Client: The site on this target includes a helix with a phenylalanine pointing out toward the binder. What are we working with?

Consultant: The target is a carrier domain-containing protein from Halodesulfovibrio, possibly just one domain of it, and the binder is a helical minibinder. Every structure and binding outcome we discuss is computed, not measured.

Client: Here is the target: MESRFQNIRNVINALFEDKFGIDLIKNGFEKDNFFGKSVQLCASDVVYIFFELEKKYSISLTPDIQSKKFYTLDGLSEIIRNKLP

And here is the starting binder: MREEERRRREEEERERRERIRRLARLLVKASFEYLEDRPGNDLEAGIEALIEGLRRIKRLDPELYRDMVAGIEEYFEENGIDVEEFRRGVRELQ

A model of the two together, with the target as the first chain:
């Protein structure tokens, strides 16, 4: 049985794999910064992910881009979980 | 009734474009602040990475791409960064 956190993390991970060709969970990058050498995304990639996730969950993520947590798979998953009822 | 609906749609489109530009500026800033904390990173390398990312986004969502380019240019202009290097890279994506 998967928790809400795990379900959200799997959704984000699938988005990374489908659009950028990287499986963050398989590679063990769950806590690596998206801009770091392991993940190697740039700002435009993160803007794309931002809008896709806002659309999917019907939430606002604008305040959260100031948090360092936003830029890791696990951190972003926790942020989204805390915004859902 | 039809006119109110068209006006509302036009305002939503404008708001979406403005939001994309603002987010592009904020996220470019965040990415460059991260790069500044790492040895070996510099502005030229950051711009090259950004152009590679924009190549990806151009294929995934061309409308988003155009608004992101505009927002990034605004960021460079606001921060006194020579925007011509970035513009050359964007022209190569055409």
């Amino acid at each position: 049985m998967e928790s809400r956190f795990q379900n959200i993390r799997n959704v984000i991970n699938a988005l990374f794999e489908d659009k950028f060709g990287i499986d963050l969970i398989k590679n063990g990058f769950e806590k690596d910064n998206f801009f770091g050498k392991s993940v190697q995304l740039c700002a435009s990639d993160v803007v794309y992910i931002f809008f896709e996730l806002e659309k999917k969950y019907s939430i606002s993520l604008t305040p959260d881009i100031q948090s360092k947590k936003f830029y890791t798979l696990d951190g972003l998953s926790e942020i989204i979980r805390n915004k859902l009822p | 009734m039809r006119e109110e609906e068209r006006r509302r749609r036009e305002e939503e489109e404008r708001e979406r474009r403005e939001r994309i530009r603002r987010l592009a500026r904020l996220l470019v800033k965040a990415s460059f602040e991260y790069l500044e904390d790492r040895p070996g990173n510099d502005l030229e390398a950051g711009i090259e990475a950004l152009i590679e990312g924009l190549r990806r986004i151009k294929r995934l969502d061309p409308e988003l791409y155009r608004d992101m380019v505009a927002g990034i240019e605004e960021y460079f202009e606001e921060n006194g960064i020579d925007v011509e290097e970035f513009r050359r890279g964007v022209r190569e994506l055409q």

How do they meet?

Consultant: That phenylalanine is the target's F51, contacted by the binder's R19, I20 and L23 in helix 1 and L64 in helix 3. Binder helix 2 lies against the target's S44, D45 and Y48. Each candidate mutates the running best and is compared with it.

Client: Is the A30D variant predicted to be the better binder?

Consultant: No, it is predicted to be comparable. Binder A30, in helix 1, only grazes the target's F35 and Y71. Aspartate rests against Y71 and hydrogen-bonds to it, but the cost of shedding water from a charged group may cancel that gain. The starting design remains the running best.

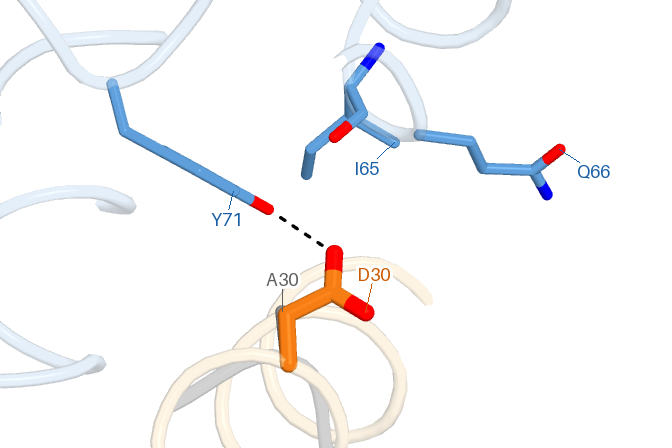
A30D with target I65, Q66 and Y71; in close-ups the old side chain is gray, the new one orange and target residues blue. Throughout, dashed lines are the polar contacts of just the one model drawn; the text goes by what most predictions agree on, which may be fewer bonds.

Client: Does the A30S variant lose affinity for the target?

Consultant: No, predicted affinity is preserved. Serine, like alanine, just brushes the target's F35 and Y71, so its hydroxyl seems to add little. Alanine stays for now.

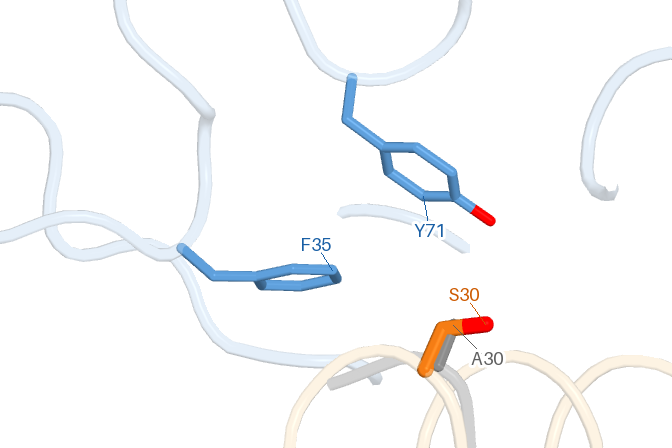
A30S with target F35 and Y71.

Client: Can A49L be regarded as beneficial for engaging the target?

Consultant: No, it is predicted to be inconsequential. This helix 2 position hardly reaches the target's C42 with either side chain. The extra hydrophobic bulk apparently finds nothing to cover, and it is not kept.

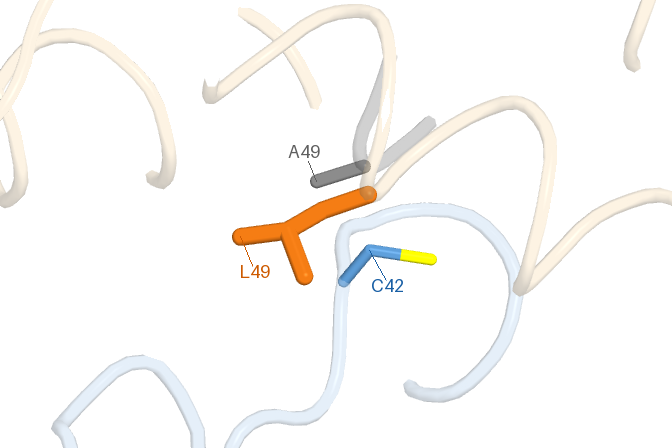
A49L with target C42.

Client: Does L23F/L50F improve binding, or is it a liability?

Consultant: It is a predicted liability, so we drop it. Binder L23 sits on the target's F50 and F51, and phenylalanine extends that to T62 and I65. In binder helix 2, position 50 goes from skimming target residues 42 to 44 to resting on C42. However, binder R19 leaves F51, and binder D61 comes near the target's similarly charged E52. The rings may disturb the fit, but neither can be blamed alone.

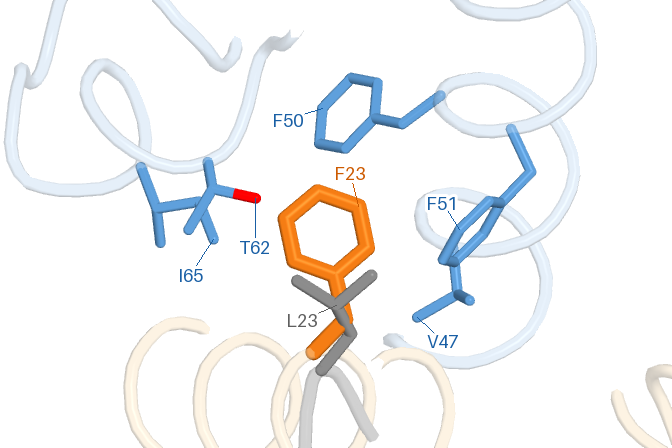
L23F with target V47, F50, F51, T62 and I65.

Client: Does I20W/L27W raise, lower or preserve binding?

Consultant: It lowers predicted binding greatly and is discarded. Both positions are in helix 1. Position 20 moves from the target's F51 to F50. Position 27 keeps the target's V47, I65 and Y71, trades V46 for A43 and adds a hydrogen bond to Y71. Binder R19 and L23 also lose F51, suggesting that the bulky pair pries the helix off that ring.

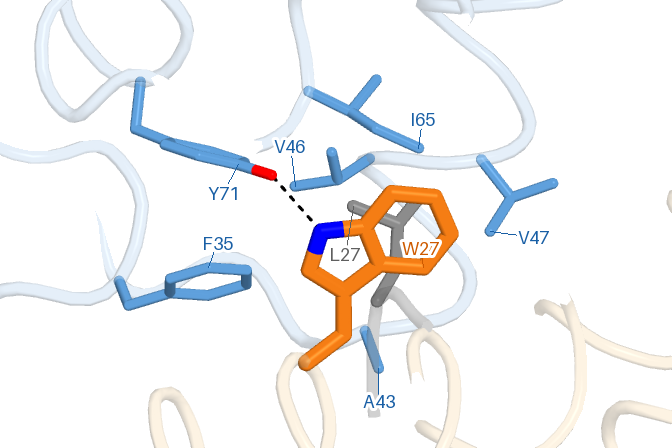
L27W with target F35, A43, V46, V47, I65 and Y71.

Client: Is the I20W/Y34F variant going to bind worse?

Consultant: Yes, far worse in the prediction, so it is also set aside. Binder W20 stays on the target's F51, but binder R19 and L23 again lose it. Farther along helix 1, position 34 leaves the target's N33, F35 and G36 for K68. The repeated loss makes tryptophan at 20 a suspect, although neither candidate isolates it.

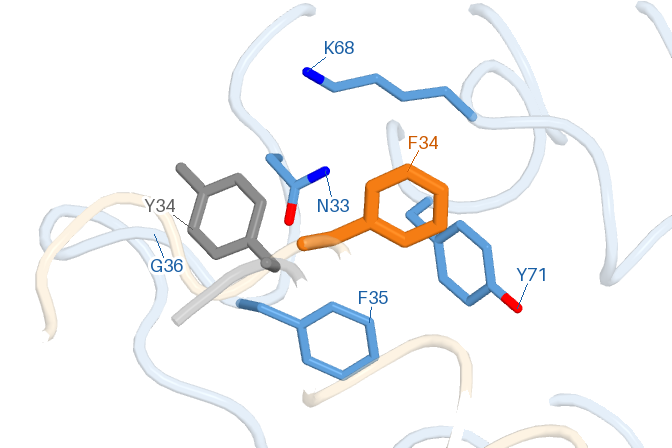
Y34F with target N33, F35, G36, K68 and Y71.

Client: Is V69A predicted to give the better binder?

Consultant: Yes, it is predicted to be better, and it becomes the running best. This helix 3 position has no lasting contact with the target before or after. Elsewhere, binder R16 gains the target's F51, L23 exchanges F51 for T62, and L27 exchanges Y71 for F50. A smaller side chain may let the binder's helices settle differently, but the contacts give no direct explanation.

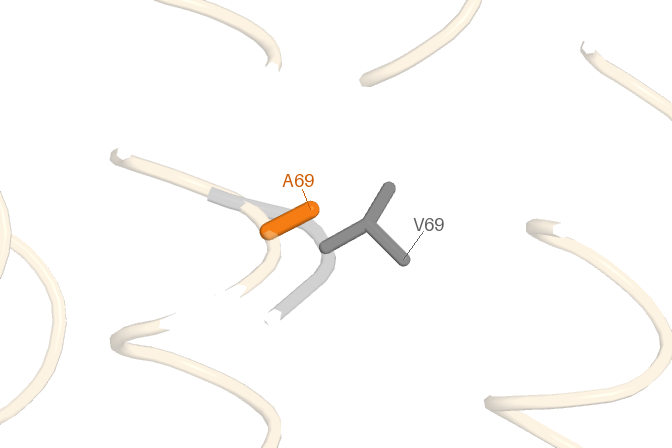
V69A, with no target residue close enough to draw.

Client: Does the R2S/R16Y/S31I variant lose affinity?

Consultant: Yes, predicted affinity falls sharply, and the complex has no reliable arrangement. Beforehand, binder R2 lies in a loop clear of the target, while in helix 1, R16 touches the target's F51 and S31 touches F35 and A43. Without trustworthy new contacts, the cause stays unresolved. None of these mutations is kept.

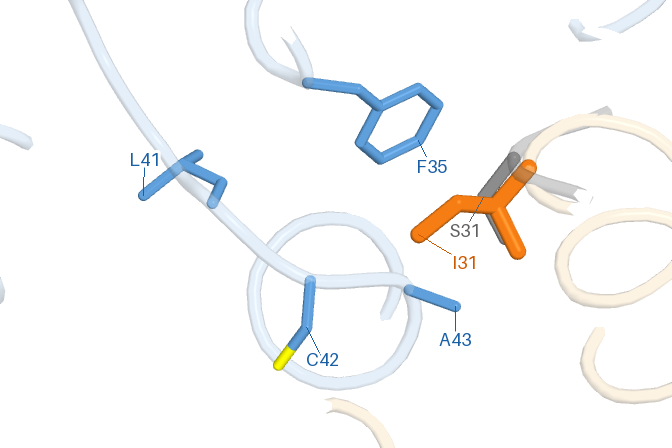
S31I with target F35, L41, C42 and A43.

Client: Can S31I/I57L be regarded as beneficial?

Consultant: No, it is predicted to be highly detrimental and is rejected. Binder position 31 keeps the target's F35 but swaps A43 for C42. In helix 2, leucine at 57 meets the target's S44 and Y48 just as isoleucine does. The contacts gained with V69A disappear. Both candidates with S31I fare badly, so a branched side chain may crowd this spot, though it never appears alone.

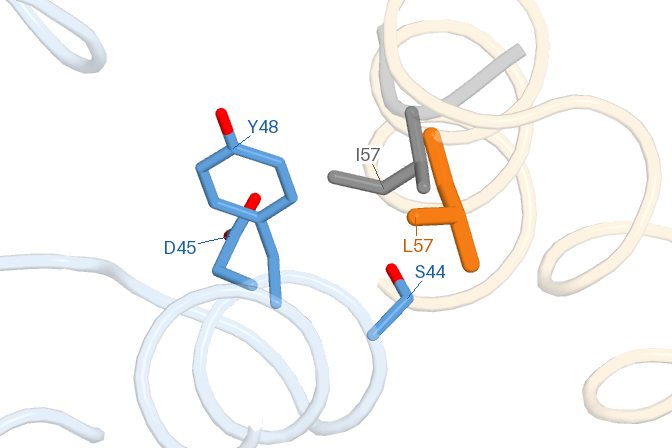
I57L with target S44, D45 and Y48.

Client: Does L27Y improve binding, or is it a liability?

Consultant: It is a severe liability in the prediction, so leucine stays. Binder L27 nestles among the target's V46, V47, F50, I65 and F70. Tyrosine keeps them all and adds Y71, yet binder R16 loses the target's F51 and V28 loses A43. A rigid ring with a polar tip probably suits this greasy patch poorly, which also fits the L27W candidate. Touching more residues need not mean fitting better.

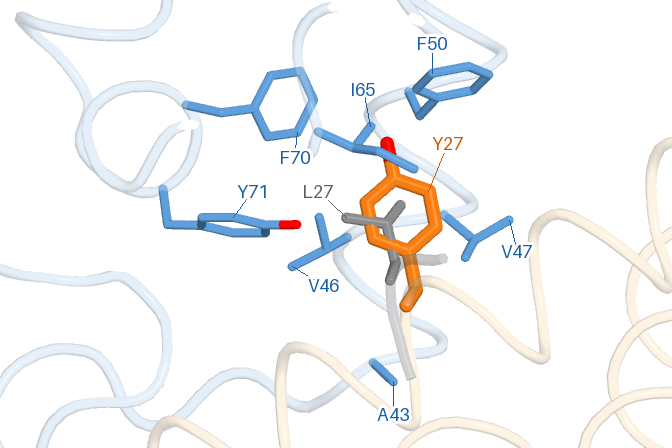
L27Y with target A43, V46, V47, F50, I65, F70 and Y71.

Client: Does G53P raise, lower or preserve binding?

Consultant: It lowers predicted binding drastically, leaving no dependable placement on the target. Binder G53 is in helix 2, in faint contact with the target's C42, S44 and D45. Proline adds bulk and lacks the amide hydrogen a helix needs, so it plausibly distorts this stretch. Glycine is retained.

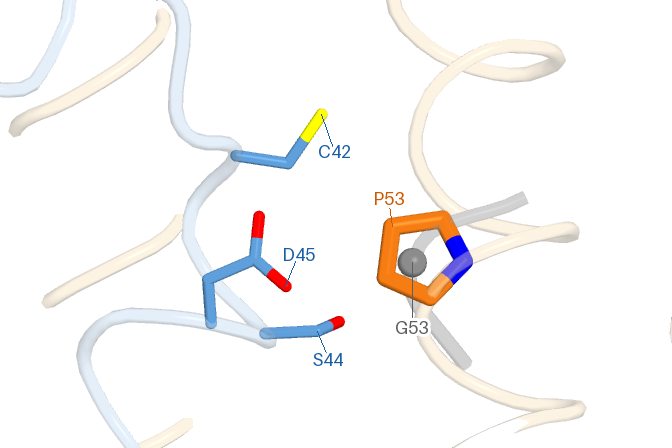
G53P with target C42, S44 and D45.

Client: Is the L43F/L64F/M68L variant going to bind worse?

Consultant: No, it is expected to bind about equally. Binder position 43, in helix 2, stays clear of the target. In helix 3, phenylalanine at 64 keeps the target's Y48 and F51 and adds V47, while leucine at 68 covers S44 and V47 as methionine does. This face seems tolerant of hydrophobic swaps, but the running best still carries only V69A.

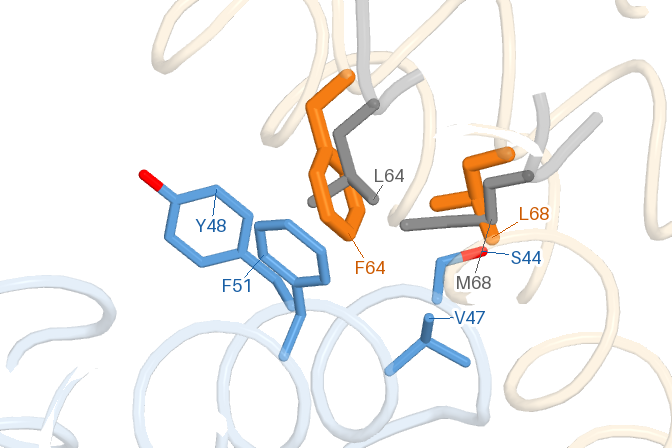
L64F/M68L with target S44, V47, Y48 and F51.

Client: Is A30L/Y34F predicted to be the better binder?

Consultant: Yes, it is predicted to be better, and both mutations join the running best. The binder shifts on the target. Position 30 moves from the target's F70 and Y71 to A43, and position 34 from N33, F35 and G36 to F35 and A43. Binder R22 gains a salt bridge with the target's E54, and R19 hydrogen-bonds to that residue's backbone, while binder L27 gives up V46 and F50.

Client: How does that square with I20W/Y34F?

Consultant: The partner mutation and the background differ. Here the two nonpolar side chains may favor a new seating around the target's A43, but they share the credit.

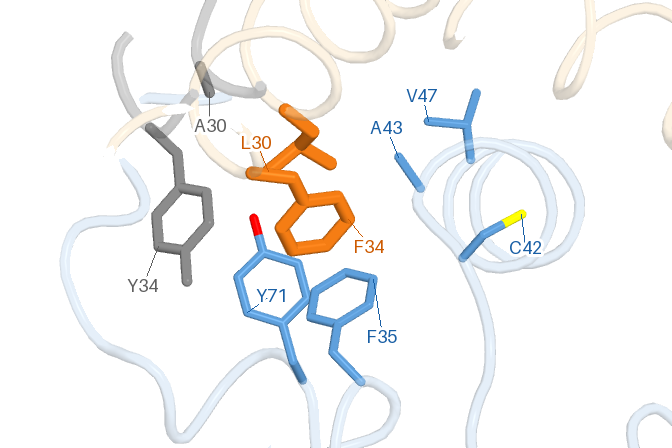
A30L/Y34F with target F35, C42, A43, V47 and Y71, the old binder laid onto the new pose.

Client: Does the R2S/E5G/G71A variant lose affinity?

Consultant: No, it gains predicted affinity and becomes the running best. These binder positions, in the opening loop, helix 1 and helix 3 respectively, make no persistent target contact before or after. Elsewhere, binder R22 hydrogen-bonds to the backbone of the target's L61, L26 reaches P63 and L30 reaches I65. Alanine might steady helix 3 better than glycine, but any effect looks indirect and cannot be assigned to one mutation.

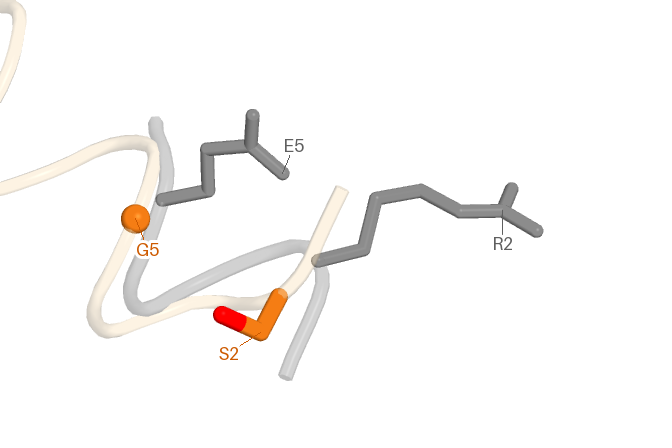
R2S/E5G, with no target residue close enough to draw.

Client: Can L60V be regarded as beneficial?

Consultant: No, it is predicted to be detrimental, so leucine stays. Binder L60, in helix 2, spans the target's K19 and Y48. Valine keeps only Y48, presumably because it is too short. The binder's recently gained contacts with the target's L61 and P63 also go, as does the one from binder L30 to target I65.

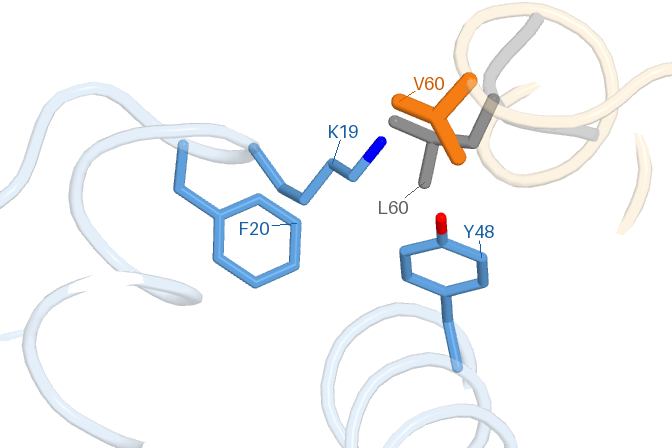
L60V with target K19, F20 and Y48.

Client: Does L30F improve binding, or is it a liability?

Consultant: It is a predicted liability and is not kept. Binder L30 touches the target's A43 and I65. Phenylalanine keeps A43 and adds F35, V47 and Y71, but loses I65. Binder R22 and G53 lose their backbone-mediated hydrogen bonds to the target's L61 and S44, respectively, and binder L26 leaves P63. The ring may be too large for this seating.

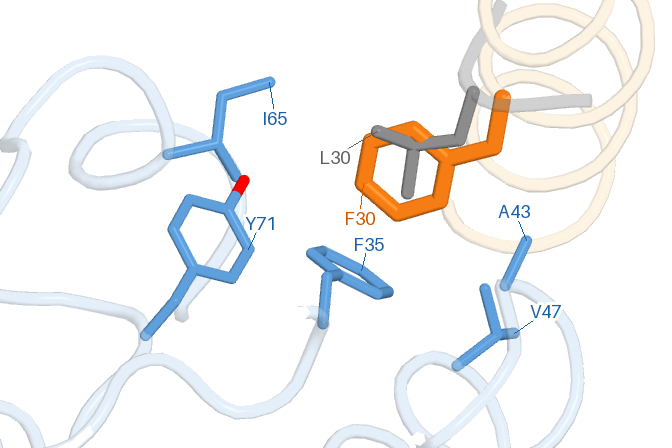
L30F with target F35, A43, V47, I65 and Y71.

Client: Which design is best overall?

Consultant: The one carrying R2S/E5G/A30L/Y34F/V69A/G71A. It is predicted to bind far better than the start, with a confidently modelled interface.

Its sequence is: MSEEGRRRREEEERERRERIRRLARLLVKLSFEFLEDRPGNDLEAGIEALIEGLRRIKRLDPELYRDMAAAIEEYFEENGIDVEEFRRGVRELQ

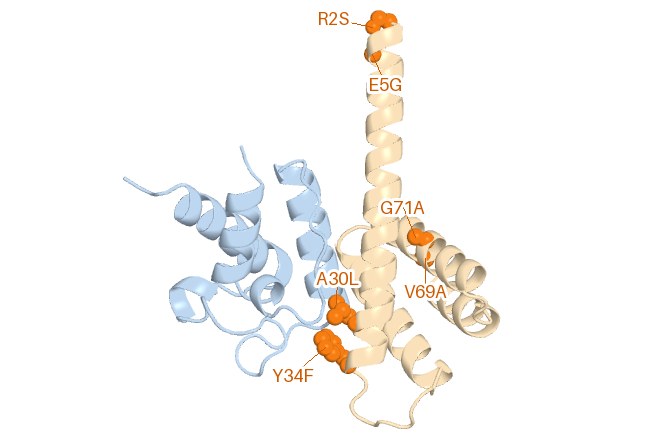
The whole final complex, with the target pale blue, the binder pale orange and side chains that differ from the start as orange spheres.

Client: So what does this target want from a binder?

Consultant: The predictions favor a mostly aliphatic face. Binder I20, L23, L26 and L27 cover the target's helix from A43 to F51, with L64 on its Y48 and F51. Leucine at binder position 30 and phenylalanine at 34 together cover the target's F35, A43 and I65. Binder I57 rests on the target's S44, and position 60 favors leucine's reach to its K19 and Y48.

Around that core, binder R19 and R22 pair with the target's E54, R56 pairs with its D45, and G53 hydrogen-bonds through its backbone to its S44. Away from the interface, alanine is favored over valine at binder position 69.

The predictions argue against tyrosine at binder position 27, phenylalanine at 30, proline at 53 and valine at 60. Tryptophan at 20 or 27 and isoleucine at 31 are also suspect, though seen only in combinations. Along helix 1, the modelled preference is for nonpolar side chains that fit without crowding.